Antibody recognition of the bacterial ATP synthase epsilon chain

The target is the bacterial ATP synthase epsilon chain: MATIRLEIVTPEKMLVREDVDEVVVPGEDGYLGVLPGHTPLLATLKGGDLWYRKGSEKTHVEIAGGFAEVLPDRVTILAEASAAAAPAP

The starting antibody Fv, with each chain numbered sequentially, is: VH: QVQLQESGPGLVKPSETLSLTCSISGVSVSDLLNSWIRQSPGKGLEWIGYIFTPGMPEYNPSLKSRLTISVDTSKNQFSLKITSVTAADTAVYYCASLQFGEEISTWYWGQGTPVTVSS VL: EIVLTQSPATLSVSPGGRASLSCRASQSIGDSLSWYQQKPGQAPRLVIYGASNRATDISPRFSGSRSGTDFNLTISRMQSGDFAVYFCQQNRSFRLTFGQGTKLEIK

Predicted starting complex, target first:
């Protein structure tokens, strides 16, 4: 099955690197859902809940803002350090 | 092993365009967040902007209308253009690129290249 | 925008002495602050990262600390190579900001 390579990075380190089925980001104009094959897109992110799904499991990451770079097989989140948290085990 | 080197003219006339290139070795330019920073006696270190992957650059708002940062992946380089320069643009220009790491990310700096804006 | 305010602008210290440099952030940045040393004609060199961790090959004479939004760099037993300009830099945001610098000179 097609997946998305999700990377969430801060200036200090990479917080998330996972192959996921879906990612939802808090875009400035509303939540943006990304499935594999989504057209290329750049989005400014507002503060809020980012989540991603692997199978039936959802993982949530709180961000204060940043940028999303969306490609058909990859999503990269440039997050401010205080805004991003590592996913819980 | 990652090395950055700035190049470009050291003297630029007022109202013309300042153009610099940063050459990268040891890693692909596409794997780094690539930044320009300048240093002048009056303003110290000043962030100019960055570009990451083939995405859009992010610019310092105070300079944004005059800036272009771009990447040439075939040459493993990224570049800076500042249009309509004045004496206030006289500075040492550094490229600095961020390599992301799981434990800690690393900034690599070039040696710096002085640019003077003068008639 | 995260503003970093360094003090003092210039600090005179005798060789063998102790220097203490201050950097204050305009908002909370956690430990996301680095200290750089810069000698004339050279690029900045990392000394401290994460507020208190010494970079590779940095003498234990260099020490960093944080209290809230106040950050300090302490250099003990000053040697001739330590007289330079020191900058703080925040690592919270990719839009980098720097302190104005503290010039550390021989008394």

Every structure and effect described here comes from a computed prediction of the complex, not from measurement.

The first mutant is heavy G101A, in CDR-H3, where the glycine forms a backbone-to-backbone hydrogen bond with target M14. The mutation is predicted to be neutral, and the starting design remains the parent. Alanine makes the same bond, which suggests that this main-chain pairing tolerates a methyl group without profiting from it.

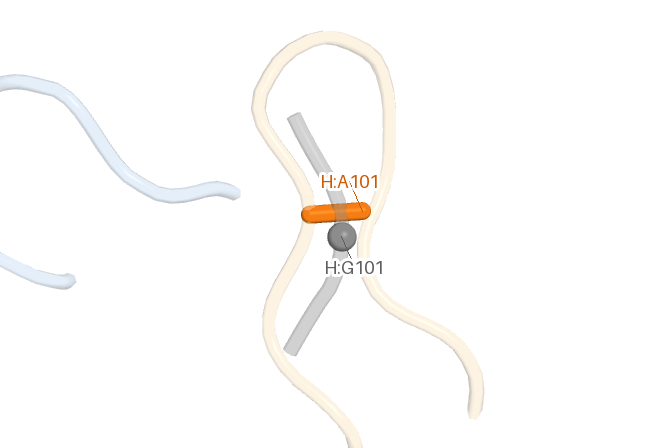
Heavy G101A, with no target residue near enough to draw; close-ups show the old side chain in gray, the new one in orange and target residues in blue. In every panel, a dashed line is a polar contact in that particular model; the description keeps to bonds found in a majority of the models.

Heavy F100L alters the adjacent residue, whose ring rests against target V9 and M14. Predicted binding is weaker, and the phenylalanine stays. Leucine still reaches target V9 but loses M14, so the broader ring is probably needed to cover both hydrophobic side chains.

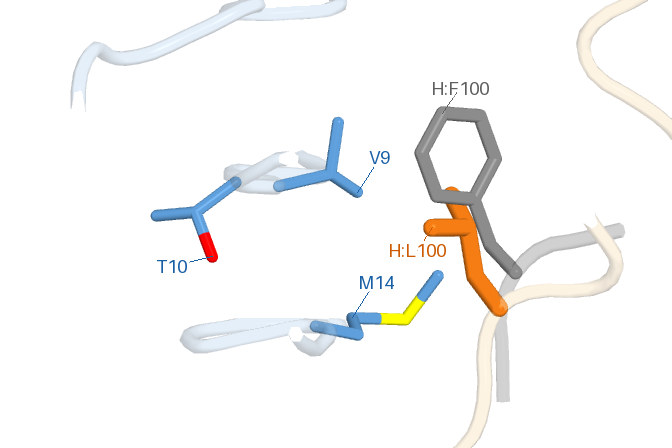
Heavy F100L with target V9, T10 and M14.

Heavy E103L removes a CDR-H3 carboxylate that only grazes target K13. The calculation shows no clear preference, and the parent is unchanged. Leucine makes equally scant contact with the lysine. Despite their opposite charges, the original pair apparently contributes little.

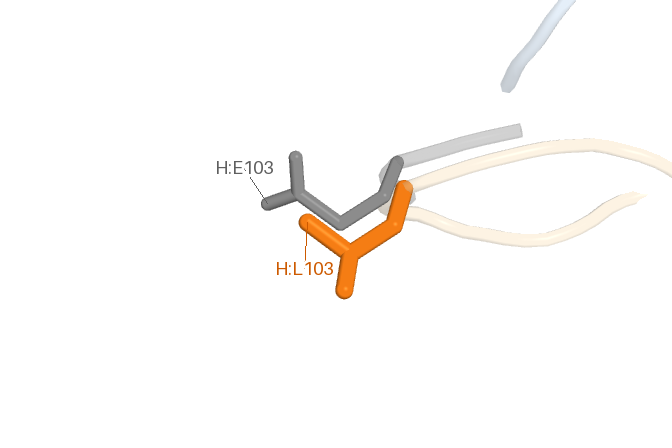
Heavy E103L, with no target residue close enough to be shown.

Heavy S105N changes a CDR-H3 serine that lies against target E12 and hydrogen-bonds to its backbone. This mutation is predicted to boost binding, and the mutant becomes the parent. Asparagine preserves those interactions, adds hydrogen bonds to the backbone of target T10 and P11, and packs against target K13. Its longer side chain and amide group seem well matched to the exposed main chain of this turn, outweighing the loss of heavy L98 packing on target P11 and of a backbone bond between light R92 and target A81.

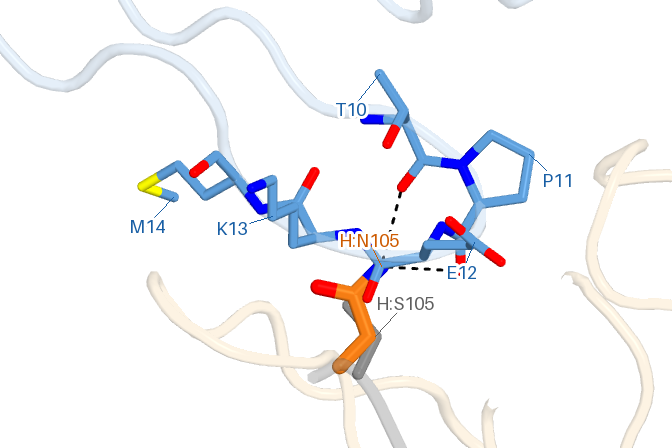
Heavy S105N beside the target segment from T10 to M14.

Heavy Y50F deletes the hydroxyl from a CDR-H2 tyrosine in marginal contact with target L78. The change is favored by the calculation and is carried forward. Phenylalanine now packs against target L78, as does heavy L33. Nearby, heavy T53 trades packing on target E69 for contact with L71 and a hydrogen bond to R74, while heavy F52 and M56 give up some packing. A likely explanation is that the less polar ring settles more readily on the leucine, letting its neighbors adjust.

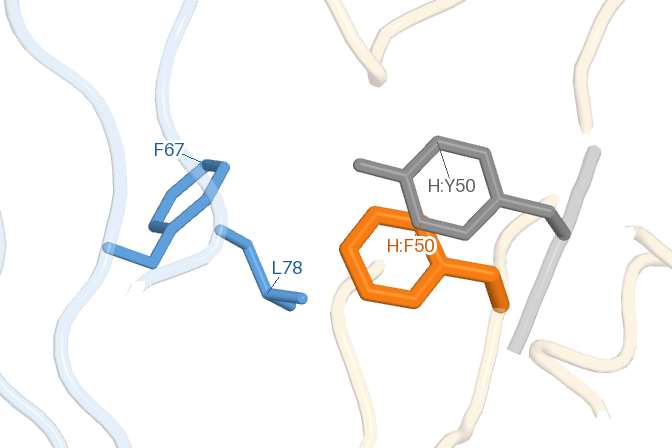
Heavy Y50F with target F67 and L78.

Light F94R puts a charged side chain in place of a CDR-L3 ring that contacts target V9, T10, P11 and L78. It is expected to reduce affinity greatly and is discarded. The binder shifts its pose, with arginine hydrogen-bonding to target T44 and lying against F67, and heavy L33 and F50 both lose target L78. The largely nonpolar patch that held the ring appears to be a poor home for a guanidinium group.

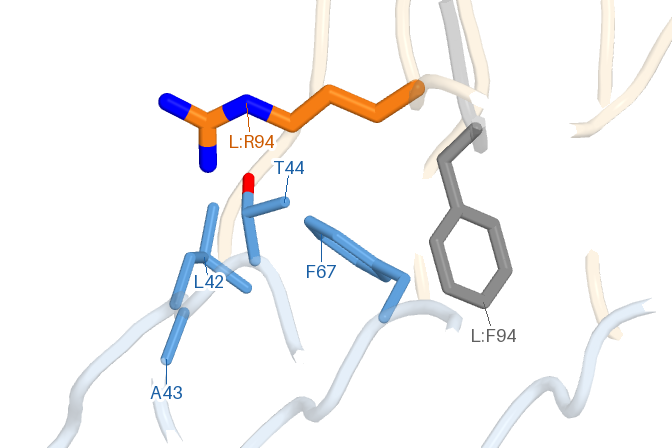
Light F94R with target L42, A43, T44 and F67, the old binder superimposed on the new pose.

Heavy L98F enlarges a CDR-H3 residue that, in the present parent, just brushes target P11. The mutation is predicted to be deleterious, so leucine is retained. The ring does pack against the proline, and no other contact is lost. The contacts therefore do not explain the result.

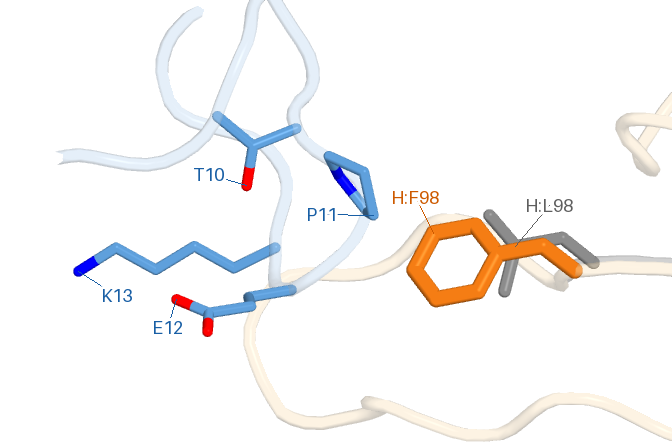
Heavy L98F with target T10, P11, E12 and K13.

Heavy L33Q introduces an amide in CDR-H1, where leucine leans on target L78. It is predicted to diminish binding and is not kept. Glutamine finds no stable partner on the target. Elsewhere, heavy T53 loses target L71, and light R92 loses a salt bridge to target E80. The simplest reading is that target L78 is better served by a hydrophobic neighbor.

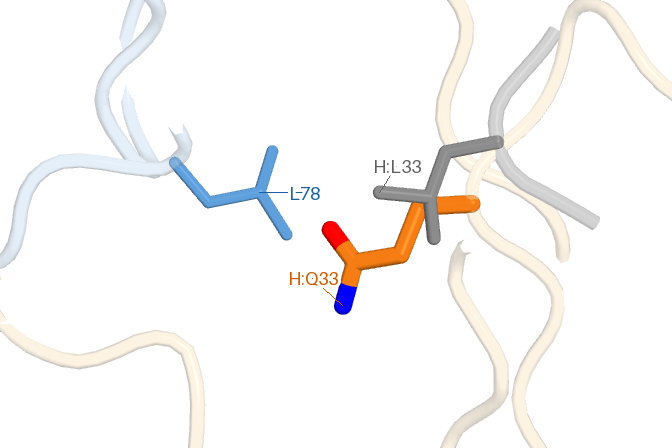
Heavy L33Q with target L78.

Light F94I replaces the ring on target V9, T10, P11 and L78 with a branched aliphatic group. Predicted binding is much weaker, and the parent stands. Isoleucine packs only against target P11. Hydrophobicity alone seems insufficient here, presumably because the side chain must also span the patch.

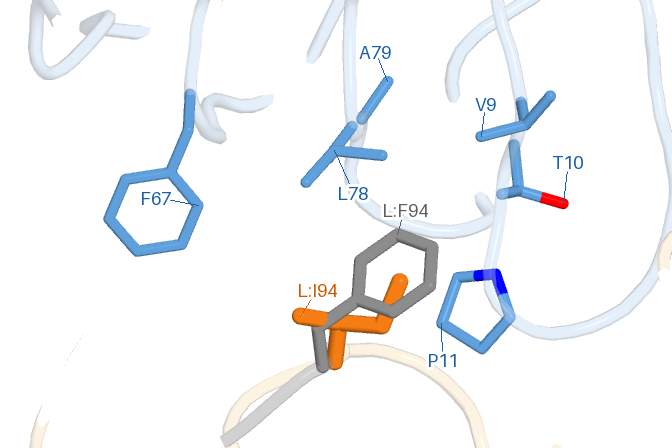
Light F94I with target V9, T10, P11, F67, L78 and A79.

Light F94V substitutes valine for the same ring, between the target's V9 to P11 segment and L78. The calculation strongly disfavors this mutant, which is dropped. Valine makes only glancing contact with target P11, F67 and L78, and heavy T53 loses its hydrogen bond to target R74. The short side chain probably leaves most of the site unfilled.

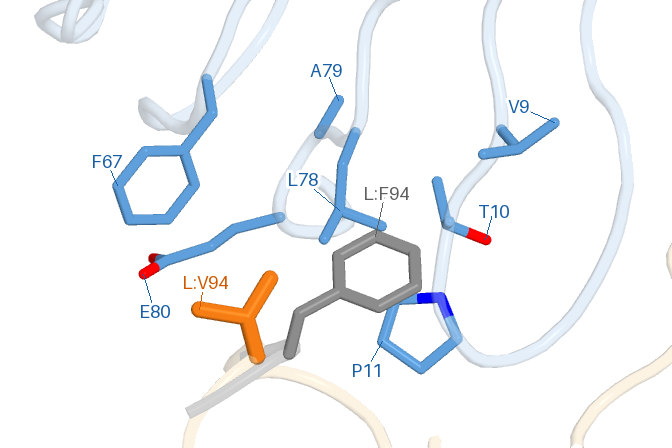
Light F94V with target V9 to P11, F67 and L78 to E80.

Light R92G removes a CDR-L3 side chain. In this parent the arginine forms a salt bridge with target E80, touches A83 and pairs through its backbone with A81. The mutation is expected to reduce affinity, and arginine stays. Of these interactions, glycine keeps only the backbone bond, and heavy T53 also loses contact with target L71. The cost may come from the missing side-chain contacts, from the greater flexibility of glycine, or from both.

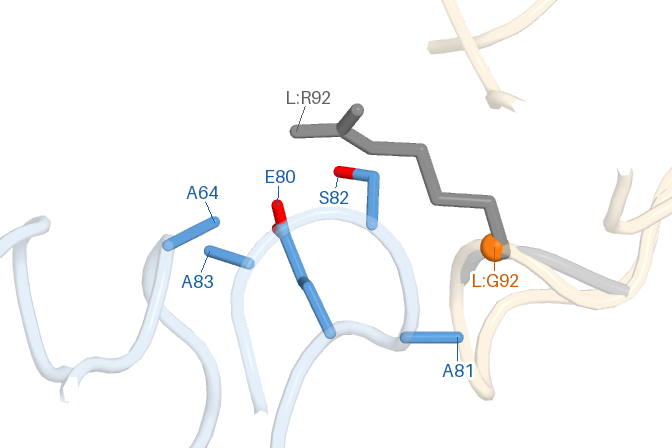
Light R92G with target A64 and E80 to A83.

Light F94W exchanges the phenyl ring on target V9, T10, P11 and L78 for an indole. It is predicted to be beneficial, and this mutant is the new parent. Tryptophan retains all those contacts, extends to target A79 and hydrogen-bonds to the backbone of target V9 and A79. Heavy T53 gains a backbone hydrogen bond to target E69 and heavy M56 reaches target L41, although light R92 loses its salt bridge. Taken with the arginine, isoleucine and valine mutants, the result suggests a site suited to a large, flat aromatic group, with the indole NH offering additional hydrogen bonding.

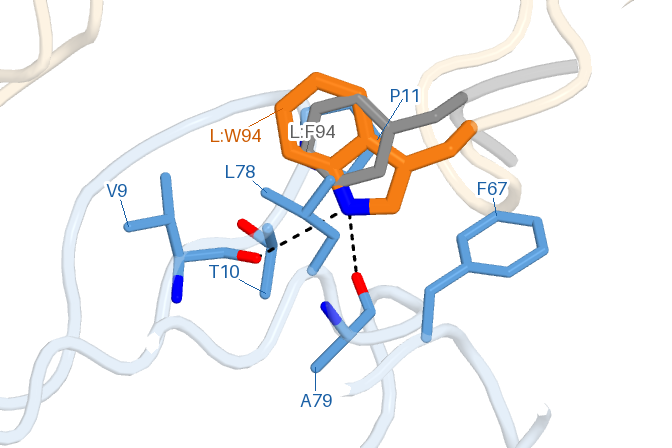
Light F94W with target V9, T10, P11, F67, L78 and A79.

Light R92V replaces an arginine that now rests on target A81 and shares a backbone hydrogen bond with it. Predicted binding is essentially unchanged, and so the parent is kept. Valine maintains the backbone bond without the packing, and light S93 gains a hydrogen bond to target E80. With the salt bridge already absent, the positive charge appears dispensable.

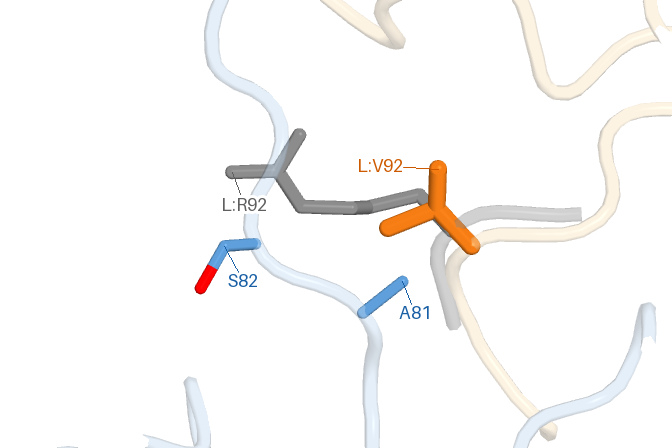
Light R92V with target A81 and S82.

Light R92Y places an aromatic ring at the same contact with target A81. This mutation is predicted to be neutral and is not adopted. Tyrosine keeps the backbone bond and packs against target A81 and S82. Since such different side chains fare alike, the position probably acts mainly through its backbone. Glycine may hold that backbone less firmly, though it was compared with a different parent.

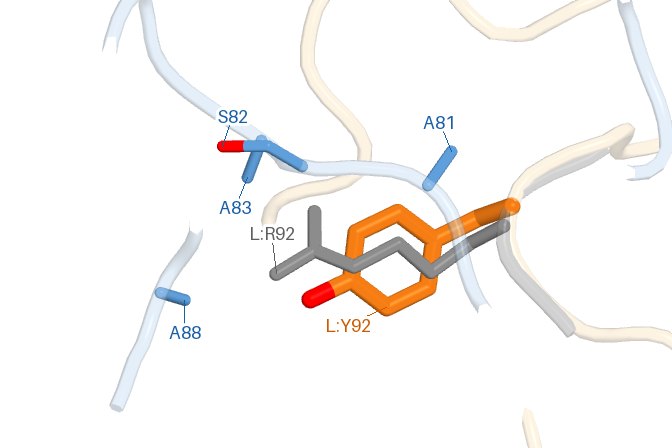
Light R92Y with target A81, S82, A83 and A88.

Heavy T53S takes a methyl group from a CDR-H2 threonine that hydrogen-bonds to target E69 and R74 and packs against L71. It is predicted to diminish binding sharply, and threonine is retained. Although serine still has a hydroxyl, it loses all these interactions and merely skims target E69. Heavy M56 loses its contact with that glutamate too. The methyl likely both packs on the target leucine and orients the hydroxyl for hydrogen bonding.

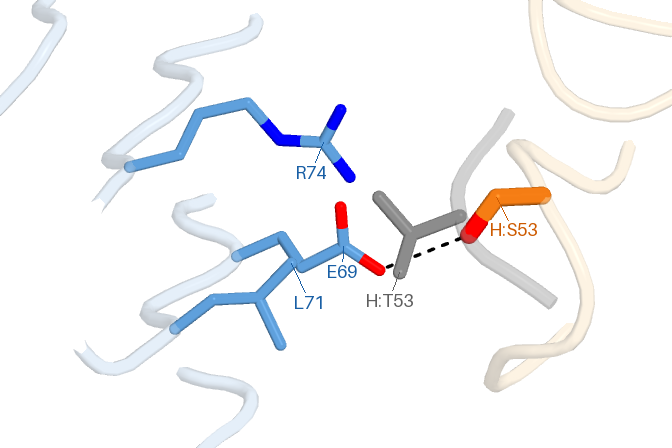
Heavy T53S with target E69, L71 and R74.

Heavy F100I sets a beta-branched residue where phenylalanine covers target V9 and M14. The mutant is strongly disfavored by the calculation and is set aside. Isoleucine touches both target residues, so the local contacts do not account for so large an effect. Farther away, heavy T53 loses its backbone bond to target E69 and its packing on L71, among other rearrangements in CDR-H2. Since leucine is also disfavored here, the flat ring may help to seat the heavy chain as a whole.

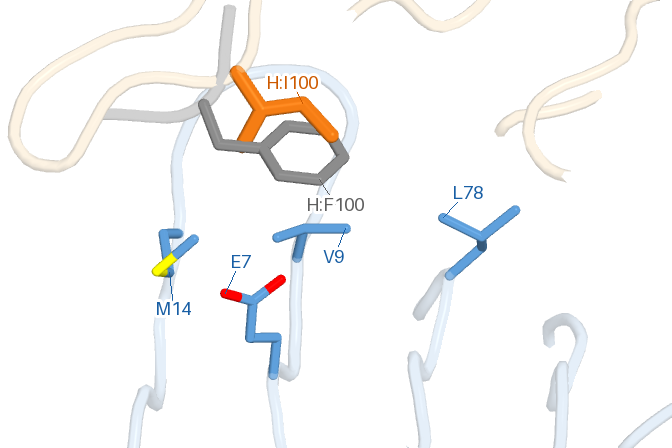
Heavy F100I with target E7, V9, M14 and L78.

Heavy F52Y adds a hydroxyl to the CDR-H2 ring that lies on target T76. Predicted binding is weaker, leaving the parent in place. Tyrosine keeps that contact, but heavy T53 again loses its backbone bond to target E69 and its packing on L71, and heavy M56 loses target P40. Making room for the hydroxyl may displace the rest of the loop.

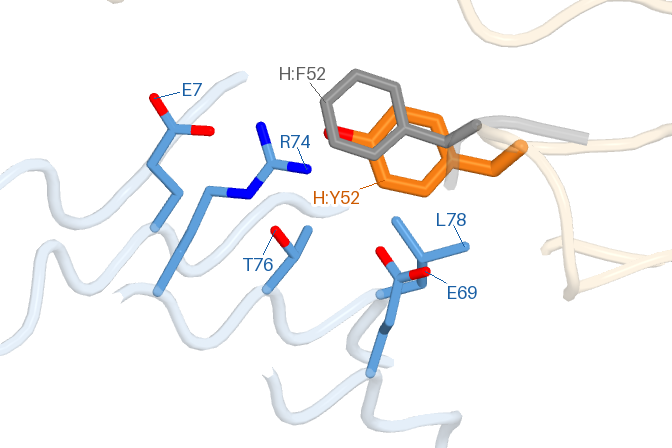
Heavy F52Y with target E7, E69, R74, T76 and L78.

Light S32W brings a bulky ring into CDR-L1, where serine scarcely reaches target E12 and A81. It is expected to leave affinity about the same and is not carried forward. Tryptophan packs against target E12, A81 and P87 and hydrogen-bonds to the backbone of S82. The added contacts bring no clear predicted gain, perhaps because ordering these target loops offsets their value.

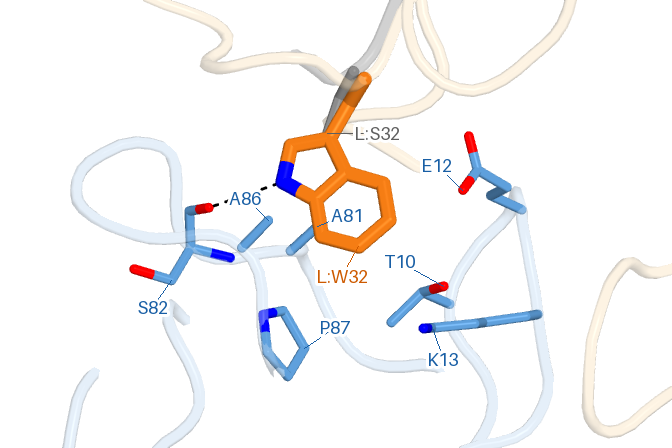
Light S32W with target residues including E12, A81, S82 and P87.

The best design overall combines heavy S105N/Y50F with light F94W. Its interface is modelled with confidence, and its predicted binding is much stronger than that of the starting Fv. Its sequence is: VH: QVQLQESGPGLVKPSETLSLTCSISGVSVSDLLNSWIRQSPGKGLEWIGFIFTPGMPEYNPSLKSRLTISVDTSKNQFSLKITSVTAADTAVYYCASLQFGEEINTWYWGQGTPVTVSS VL: EIVLTQSPATLSVSPGGRASLSCRASQSIGDSLSWYQQKPGQAPRLVIYGASNRATDISPRFSGSRSGTDFNLTISRMQSGDFAVYFCQQNRSWRLTFGQGTKLEIK

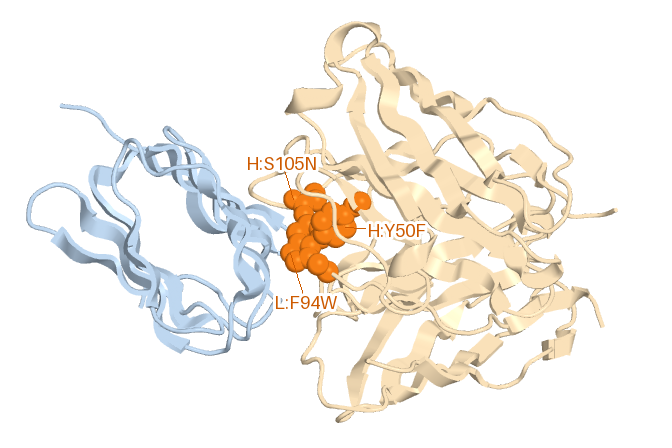
The final complex, with the target in pale blue, the binder in pale orange and the side chains that differ from the start as orange spheres.

For this target, the predictions favor aromatic rings over the hydrophobic strand residues. Light position 94 does best with tryptophan, spanning target V9 to P11, L78 and A79, and heavy position 100 with phenylalanine on target V9 and M14. Heavy F50 and L33 give target L78 nonpolar partners, while heavy F52 covers target T76. Around this core, the calculation prefers closely fitted polar groups: asparagine at heavy 105 for the backbone of the target's T10 to E12 turn, and threonine at heavy 53 for target E69, L71 and R74. Heavy 101 and light 92 supply main-chain hydrogen bonds and tolerate some variation.

The predictions argue against smaller or charged residues at light 94, aliphatic replacements at heavy 100, serine at heavy 53, glutamine at heavy 33, phenylalanine at heavy 98, glycine at light 92, and ring hydroxyls at heavy 50 or 52. Extra aromatic contact at light 32 or 92 is tolerated, but is not expected to enhance affinity.